# Recognizing a GyrI-like domain with a nanobody

A surface that mixes exposed rings with charged side chains and open backbone poses a double problem. A binder must cover the nonpolar parts while replacing the hydrogen bonds that nearby polar groups would otherwise make with water. The site considered here, formed by helices and loops of a GyrI-like domain-containing protein from Bacillota, was such a surface, and the binder was a nanobody (VHH). All structures and binding outcomes below were computed, with no affinity measurements behind them.

Target sequence: MADKSKHVEGELNKDNLAYTIMIRQPEFVTNHFFNEIIEAVKNKKPHELLNRVKFQVIKEGKCVQMLHVGSYDNEPASFNKIHNYCKENNLTRLSKKHREIYISDFRKTEPNKLKTVLRIKVK

Starting nanobody: QVQLVESGGGLVQAGGSLRLSCAASGSISGNYDMGWYRQAPGKQRELVAAIMFTGFTIYADSVKGRFTISRDNAKNTVYLQMNSLKPGDTAVYYCNLDRVGRRSGGDYWGQGTQVTVSS

Here is the predicted structure of the unmutated complex.
Amino acid sequence: MADKSKHVEGELNKDNLAYTIMIRQPEFVTNHFFNEIIEAVKNKKPHELLNRVKFQVIKEGKCVQMLHVGSYDNEPASFNKIHNYCKENNLTRLSKKHREIYISDFRKTEPNKLKTVLRIKVK
Amino acid sequence: QVQLVESGGGLVQAGGSLRLSCAASGSISGNYDMGWYRQAPGKQRELVAAIMFTGFTIYADSVKGRFTISRDNAKNTVYLQMNSLKPGDTAVYYCNLDRVGRRSGGDYWGQGTQVTVSS
């Protein structure tokens, strides 16, 4: 299912070490509102990394996803299930990238009880 | 901690074939994906093909049906068979290895091998 919600993201890695941290935003957040807040924060507490914070609407199109229950280190088993599903349904994975949606707070949840949605784009 | 060595590039006439190889060595453990990217002068690096740790393959639309990616896990080597080459396939081809999992230890790249397709 496509995710069209608004997101704020910070890019914390080099191009060859690729993940982007994103926080979903409520509908009232606009580009204008975001820019006002960023400028206020820059004036109040300047930091070079603020230039890397972006606000954008993301449309993912057709996706395959599943709920991964358990520690993050066991995610490869869930990706194996996702890939098998794609094979069985003649779906083509579009890239090496995936999205993780963290449902549990890792600070409050035992590793074997963590819940994470794993999502890849397909066609 | 991982070294990638590409081979098999060169000059070939349009319609011809080349087979690229990329051998990985060093501290290789766990699940990893491998793939090939290419970059032509003045262009951004683009994914050509990838083979995931599960065996699942990904191809760019521009190479589907002409290129085939495969891997030999015993040799930690990935191959790209490139058939029906076109002048537009001219680029430096880079091998890539990604460890799978949260907080993977990094993205590794080879130095690249030149593929030139003449008309």

Residues are numbered sequentially along each chain, not by an antibody scheme. In the starting model, CDR2 lay against a target helix bearing P76, F79, N80 and H83 and reached the following loop, while framework, CDR2 and CDR3 residues surrounded target K96. Each candidate was made from the best design so far, called the parent, and compared with it.

## The helix face and the CDR3 tip

The first candidate carried T54->L in CDR2, where the threonine had rested against target N80 and H83 and formed a hydrogen bond to H83. The edit was predicted to diminish binding greatly, and the nanobody could no longer be placed reliably on the target. Leucine is larger than threonine and has no hydroxyl, so crowding, loss of the hydrogen bond, or both may have been responsible.

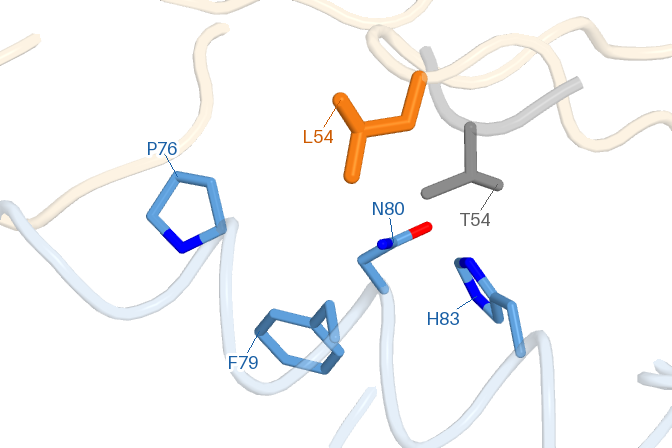
T54->L beside target P76, F79, N80 and H83, with the old side chain in gray, the new one in orange and the target's residues in blue. Dashes in these pictures mark polar contacts in a single prediction; some don't hold up in repeat predictions, and the text doesn't count them.

The edit S104->I enlarged a CDR3 serine that had made no consistent contact with the target. Predicted binding was essentially unchanged, and the parent was retained. The isoleucine reached target Y19, while binder I58 lost its contact with target K96. The gain and loss may have cancelled, or neither may have mattered much.

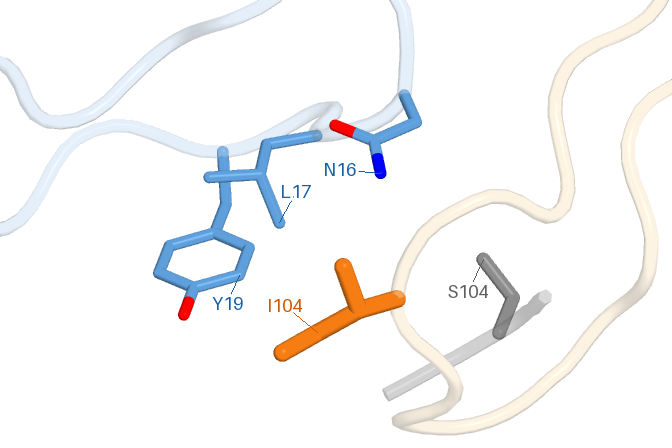
S104->I near target N16, L17 and Y19, with the old binder laid onto the new pose.

Also in CDR3, R102->V replaced an arginine that had lain against target Y72 and Y102, with a hydrogen bond to that Y102 and a salt bridge to target E100. The candidate was about as good a predicted binder as the parent and was not kept. Valine merely grazed target D73, which suggested that the arginine's interactions had been worth little overall. Exposed salt bridges often barely repay the cost of shedding water and immobilizing a long side chain.

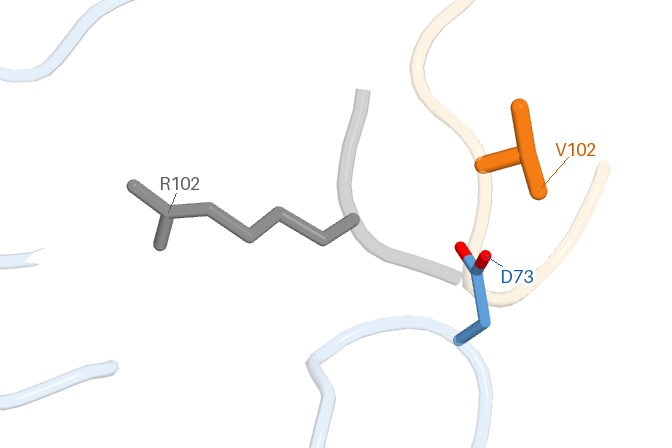
R102->V near target D73, with the old binder superimposed on the new pose.

With T54->Y, an aromatic ring took the place of the threonine that had touched target N80 and hydrogen-bonded to H83. This candidate was a far poorer predicted binder, with no dependable model of the complex. Tyrosine has a hydroxyl, but holds it much farther from the backbone. Together with the leucine result, this pointed to a position with little room, suited to a short hydrogen-bonding side chain.

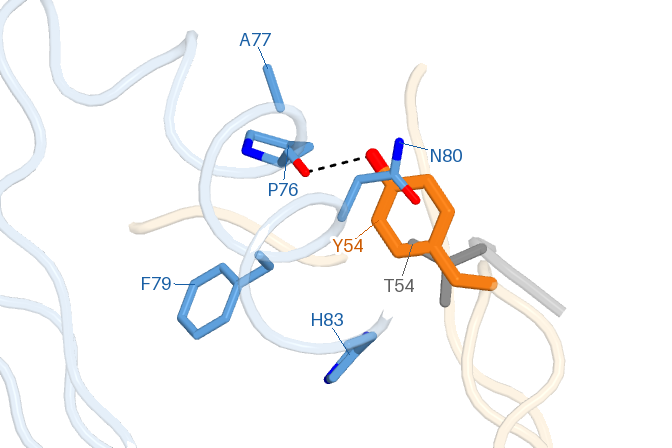
T54->Y beside target P76, A77, F79, N80 and H83.

One position earlier, F53->N exchanged a phenylalanine that had covered target P76 and F79 for a small amide. The edit was computed to be unfavorable, and the binding geometry became uncertain. Proline and phenylalanine both offer good surfaces for an aromatic partner, and asparagine probably could not replace the ring's contact with them.

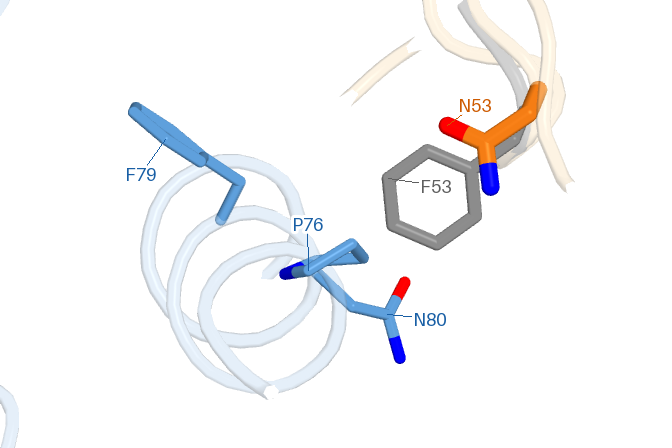
F53->N beside target P76, F79 and N80.

## The lysine-bearing loop and its surroundings

The edit D98->S removed the CDR3 carboxylate that had formed a salt bridge with target K96. It was computed to be roughly neutral, so the aspartate stayed. Serine accepted a hydrogen bond from the same lysine, suggesting that a neutral polar partner could serve here about as well as a charged one.

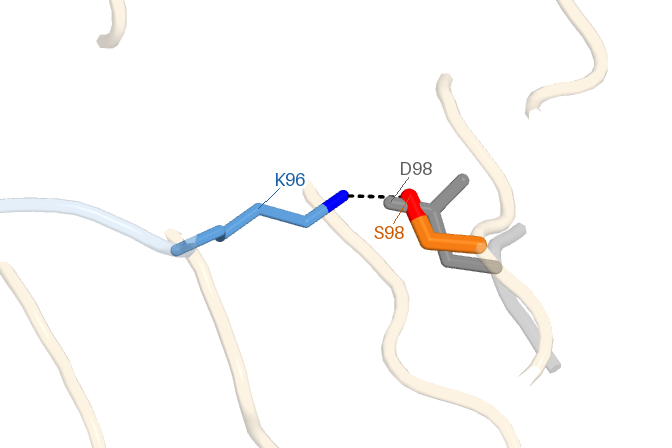
D98->S beside target K96.

The next candidate, S104->W, put the largest side chain in place of the CDR3 serine that had lacked a steady partner. Predicted binding stayed level, and the edit was set aside. Tryptophan touched target L12, but as with isoleucine, a new nonpolar contact from this position seemed to add little.

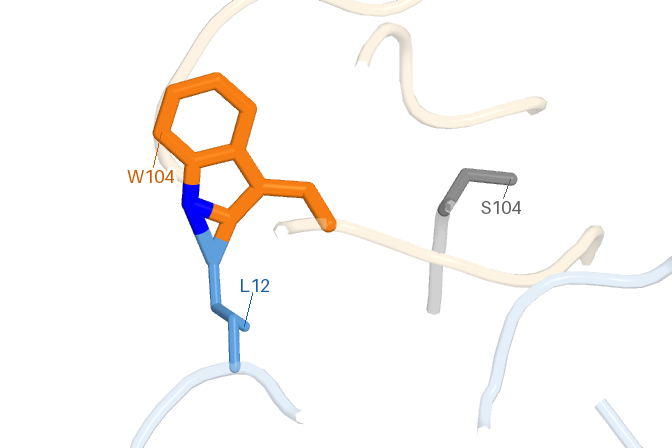
S104->W near target L12, with the old binder overlaid on the new pose.

In CDR2, I58->Y altered an isoleucine that had nestled against R93, S95 and K96 of the target loop. The edit was predicted to diminish binding sharply, and no trustworthy pose emerged. The long, rigid tyrosine may not have fitted the space occupied by a compact, branched side chain.

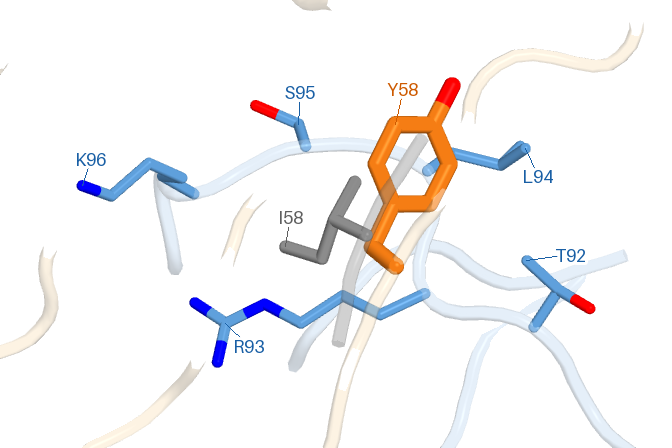
I58->Y beside the target loop from T92 to K96.

The edit I58->N replaced the same loop-facing isoleucine with a polar residue of similar length. This too gave a much poorer predicted binder whose placement was unresolved. Excess bulk could not explain both results, so the position probably required nonpolar character as well as a compact shape. Although arginine and lysine end in charges, their hydrocarbon stems can make good partners for an aliphatic group.

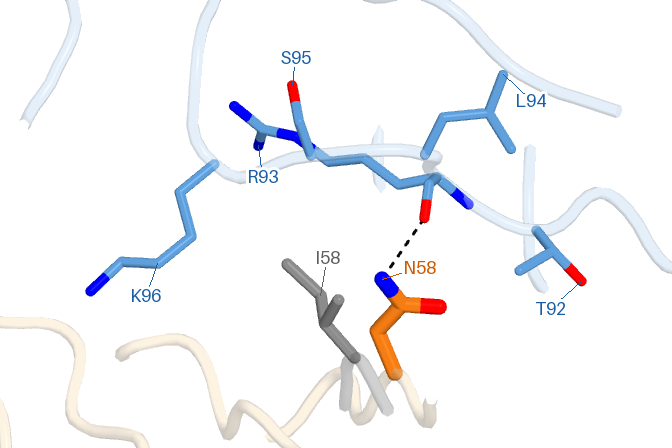
I58->N beside target T92, R93, L94, S95 and K96.

One candidate combined M52->E, N96->Y and S104->W. In the parent, M52 of CDR2 had touched target H83 and K96, binder N96 had hydrogen-bonded to that lysine, and S104 had no regular partner. The combination was computed to be strongly unfavorable and yielded no reliable complex. Because S104->W alone had been neutral, suspicion fell on the other edits. A partly buried glutamate or a tyrosine crowding the lysine could each have been costly, but their effects were not separated.

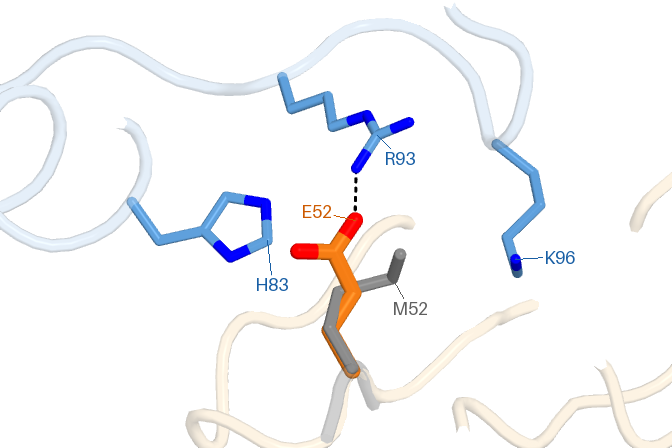
M52->E beside target H83, R93 and K96.

## Aromatic contacts along the strand and helix

The edit R102->F placed a ring where the CDR3 arginine had engaged target Y72, E100 and Y102. Predicted binding was comparable to the parent's, and the arginine remained. The new residue lay against target Y19 and Y102 and formed a hydrogen bond to Y19 through its own backbone. With arginine, valine and phenylalanine all faring alike, this position appeared permissive.

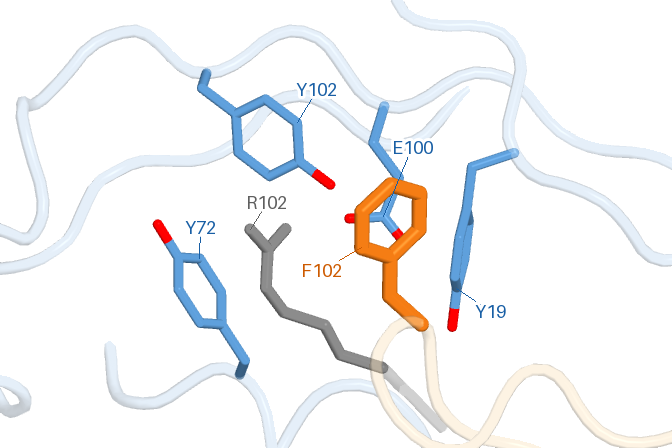
R102->F among target Y19, Y72, E100 and Y102.

In CDR2, F56->Y added a hydroxyl to a ring that had sat among target H83, C86, K87 and R93, where the helix gave way to the loop. The edit was predicted to boost binding, and this candidate became the parent. Tyrosine preserved the ring's contacts and added hydrogen bonds to the target backbone at L91 and R93. The likely advantage was that an already seated ring delivered a polar group to relatively fixed partners, with little rearrangement needed.

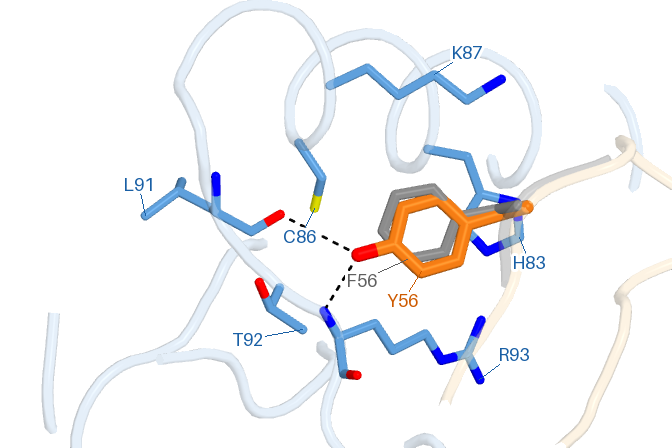
F56->Y among target H83, C86, K87, L91, T92 and R93.

On that background, F53->H changed the ring lying over target P76 and F79. The result was a better predicted binder, and the edit was carried forward alongside Y56. Histidine kept those contacts while the pose shifted: binder N31 met target P76 and binder T54 met target F79, whereas Y56 lost its contact with target C86 and its hydrogen bond to L91. Unlike asparagine, histidine retained an aromatic face, and its smaller ring may have let the nanobody settle more comfortably against the helix.

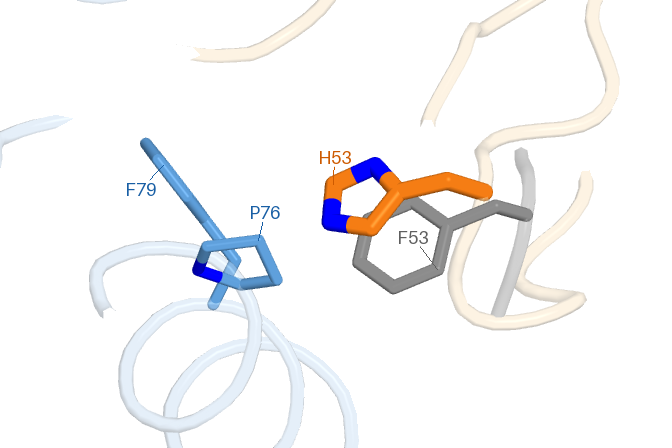
F53->H beside target P76 and F79.

## CDR1 and the rim of the helix face

The CDR1 edit D33->T replaced an aspartate that had only brushed target K96. It was computed to be highly unfavorable and was dropped. Threonine made similarly marginal contact, but the nanobody moved. Binder Y37 traded packing against target K96 for a hydrogen bond, M52 left that lysine and met target R93, I58 gained contact with the lysine, and H53 lost target F79. These changes did not clearly explain so large a penalty. The aspartate may have attracted the lysine from a distance or helped to organize the binder's loops.

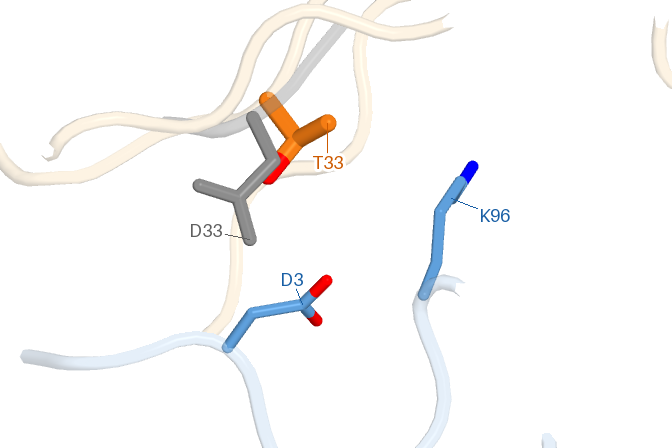
D33->T with target D3 and K96.

In CDR3, G101->I added a side chain where glycine had made no lasting contact with the target. Predicted binding hardly moved, and the parent was kept. In a shifted pose, isoleucine leaned on target D73 and P76, and binder V100 reached target F79. The added contact may have been offset by restricting the loop's backbone or partly covering the target aspartate.

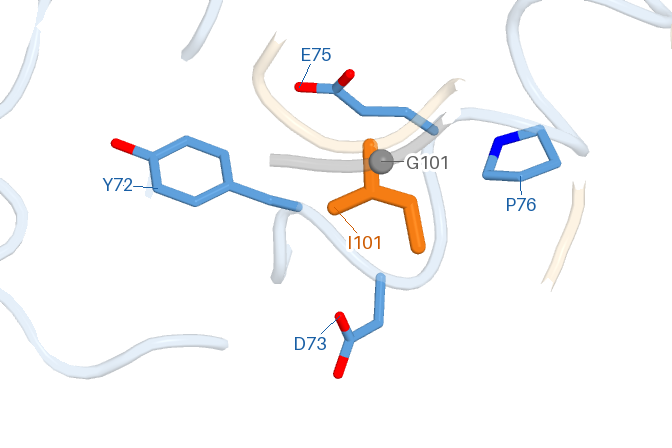
G101->I near target Y72, D73, E75 and P76.

Another candidate joined N31->I, Y56->G and Y108->E. Binder N31 in CDR1 had touched target P76, and Y108 in CDR3 had no stable contact. Y56 had lain against target H83, K87 and R93, with a hydrogen bond to the R93 backbone. The candidate was a far poorer predicted binder and could not be positioned with confidence. Removal of the well-seated ring at position 56 was the most plausible cause, although the other edits could have contributed.

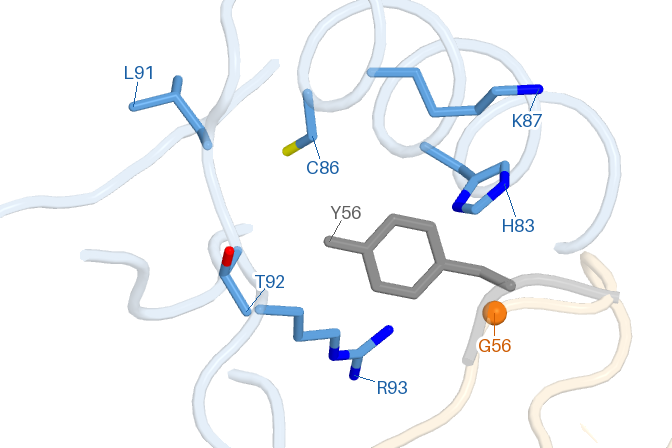
Y56->G among target H83, C86, K87, L91, T92 and R93.

The edits N31->S, T54->S and G101->I were also made together. In the parent, N31 had contacted target P76, T54 had touched target F79, N80 and H83 while hydrogen-bonding to H83, and G101 had no steady partner. The combination was predicted to boost binding and was adopted. S31 still touched P76, S54 gave up F79 but kept N80 and the bond to H83, and I101 met target D73 and P76. As the pose shifted, binder H53 gained hydrogen bonds to target N80 and the P76 backbone, and Y56 regained target C86. The smaller serines may have allowed a closer fit to the helix. No single edit could be credited, however, and G101->I alone had been neutral.

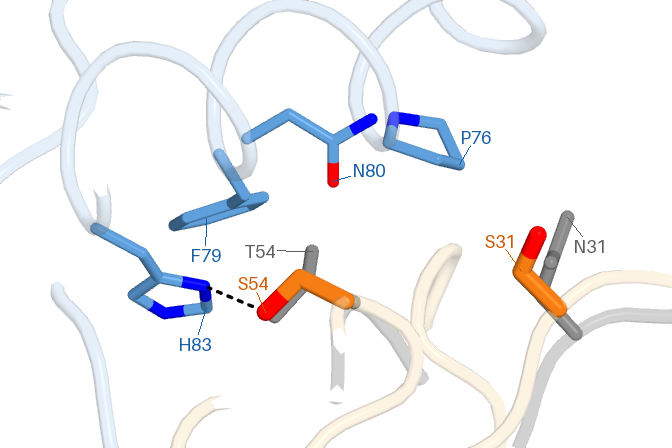
T54->S and N31->S beside target P76, F79, N80 and H83.

## The interface as a whole

That last candidate was the best design overall, carrying N31->S, F53->H, T54->S, F56->Y and G101->I. It was a far better predicted binder than the starting nanobody, although its interface was modelled with only moderate confidence.

Final nanobody: QVQLVESGGGLVQAGGSLRLSCAASGSISGSYDMGWYRQAPGKQRELVAAIMHSGYTIYADSVKGRFTISRDNAKNTVYLQMNSLKPGDTAVYYCNLDRVIRRSGGDYWGQGTQVTVSS

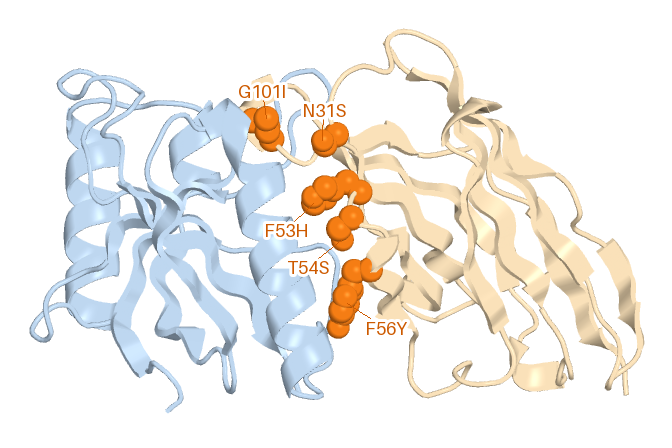
The final complex, with the target in pale blue, the binder in pale orange and the side chains that differ from the start as orange spheres.

The predictions favored an interface carried by CDR2, with side chains that paired a close fit with well-placed hydrogen bonds. Binder position 56 was best served by tyrosine, which in the final model again bonded to the target backbone at L91 and R93. Position 53 favored a ring over target P76, with histidine preferred and able to bond to target N80. Position 54 suited a small hydroxyl residue, serine or threonine, directed at target H83, and position 58 favored the compact, nonpolar isoleucine against the target loop.

Around target K96, the favored designs retained binder D33, Y37, A50, M52 and N96, while position 98 accepted either aspartate or serine. Serine at binder position 31 and isoleucine at 101 flanked target P76, though their benefit was seen only in combination with S54. Binder positions 102 and 104 tolerated varied side chains without predicted gain. The predictions argued against bulk at 54, a large ring or polar amide at 58, loss of the ring at 53 and probably at 56, and treating D33 as dispensable because it made so little direct contact.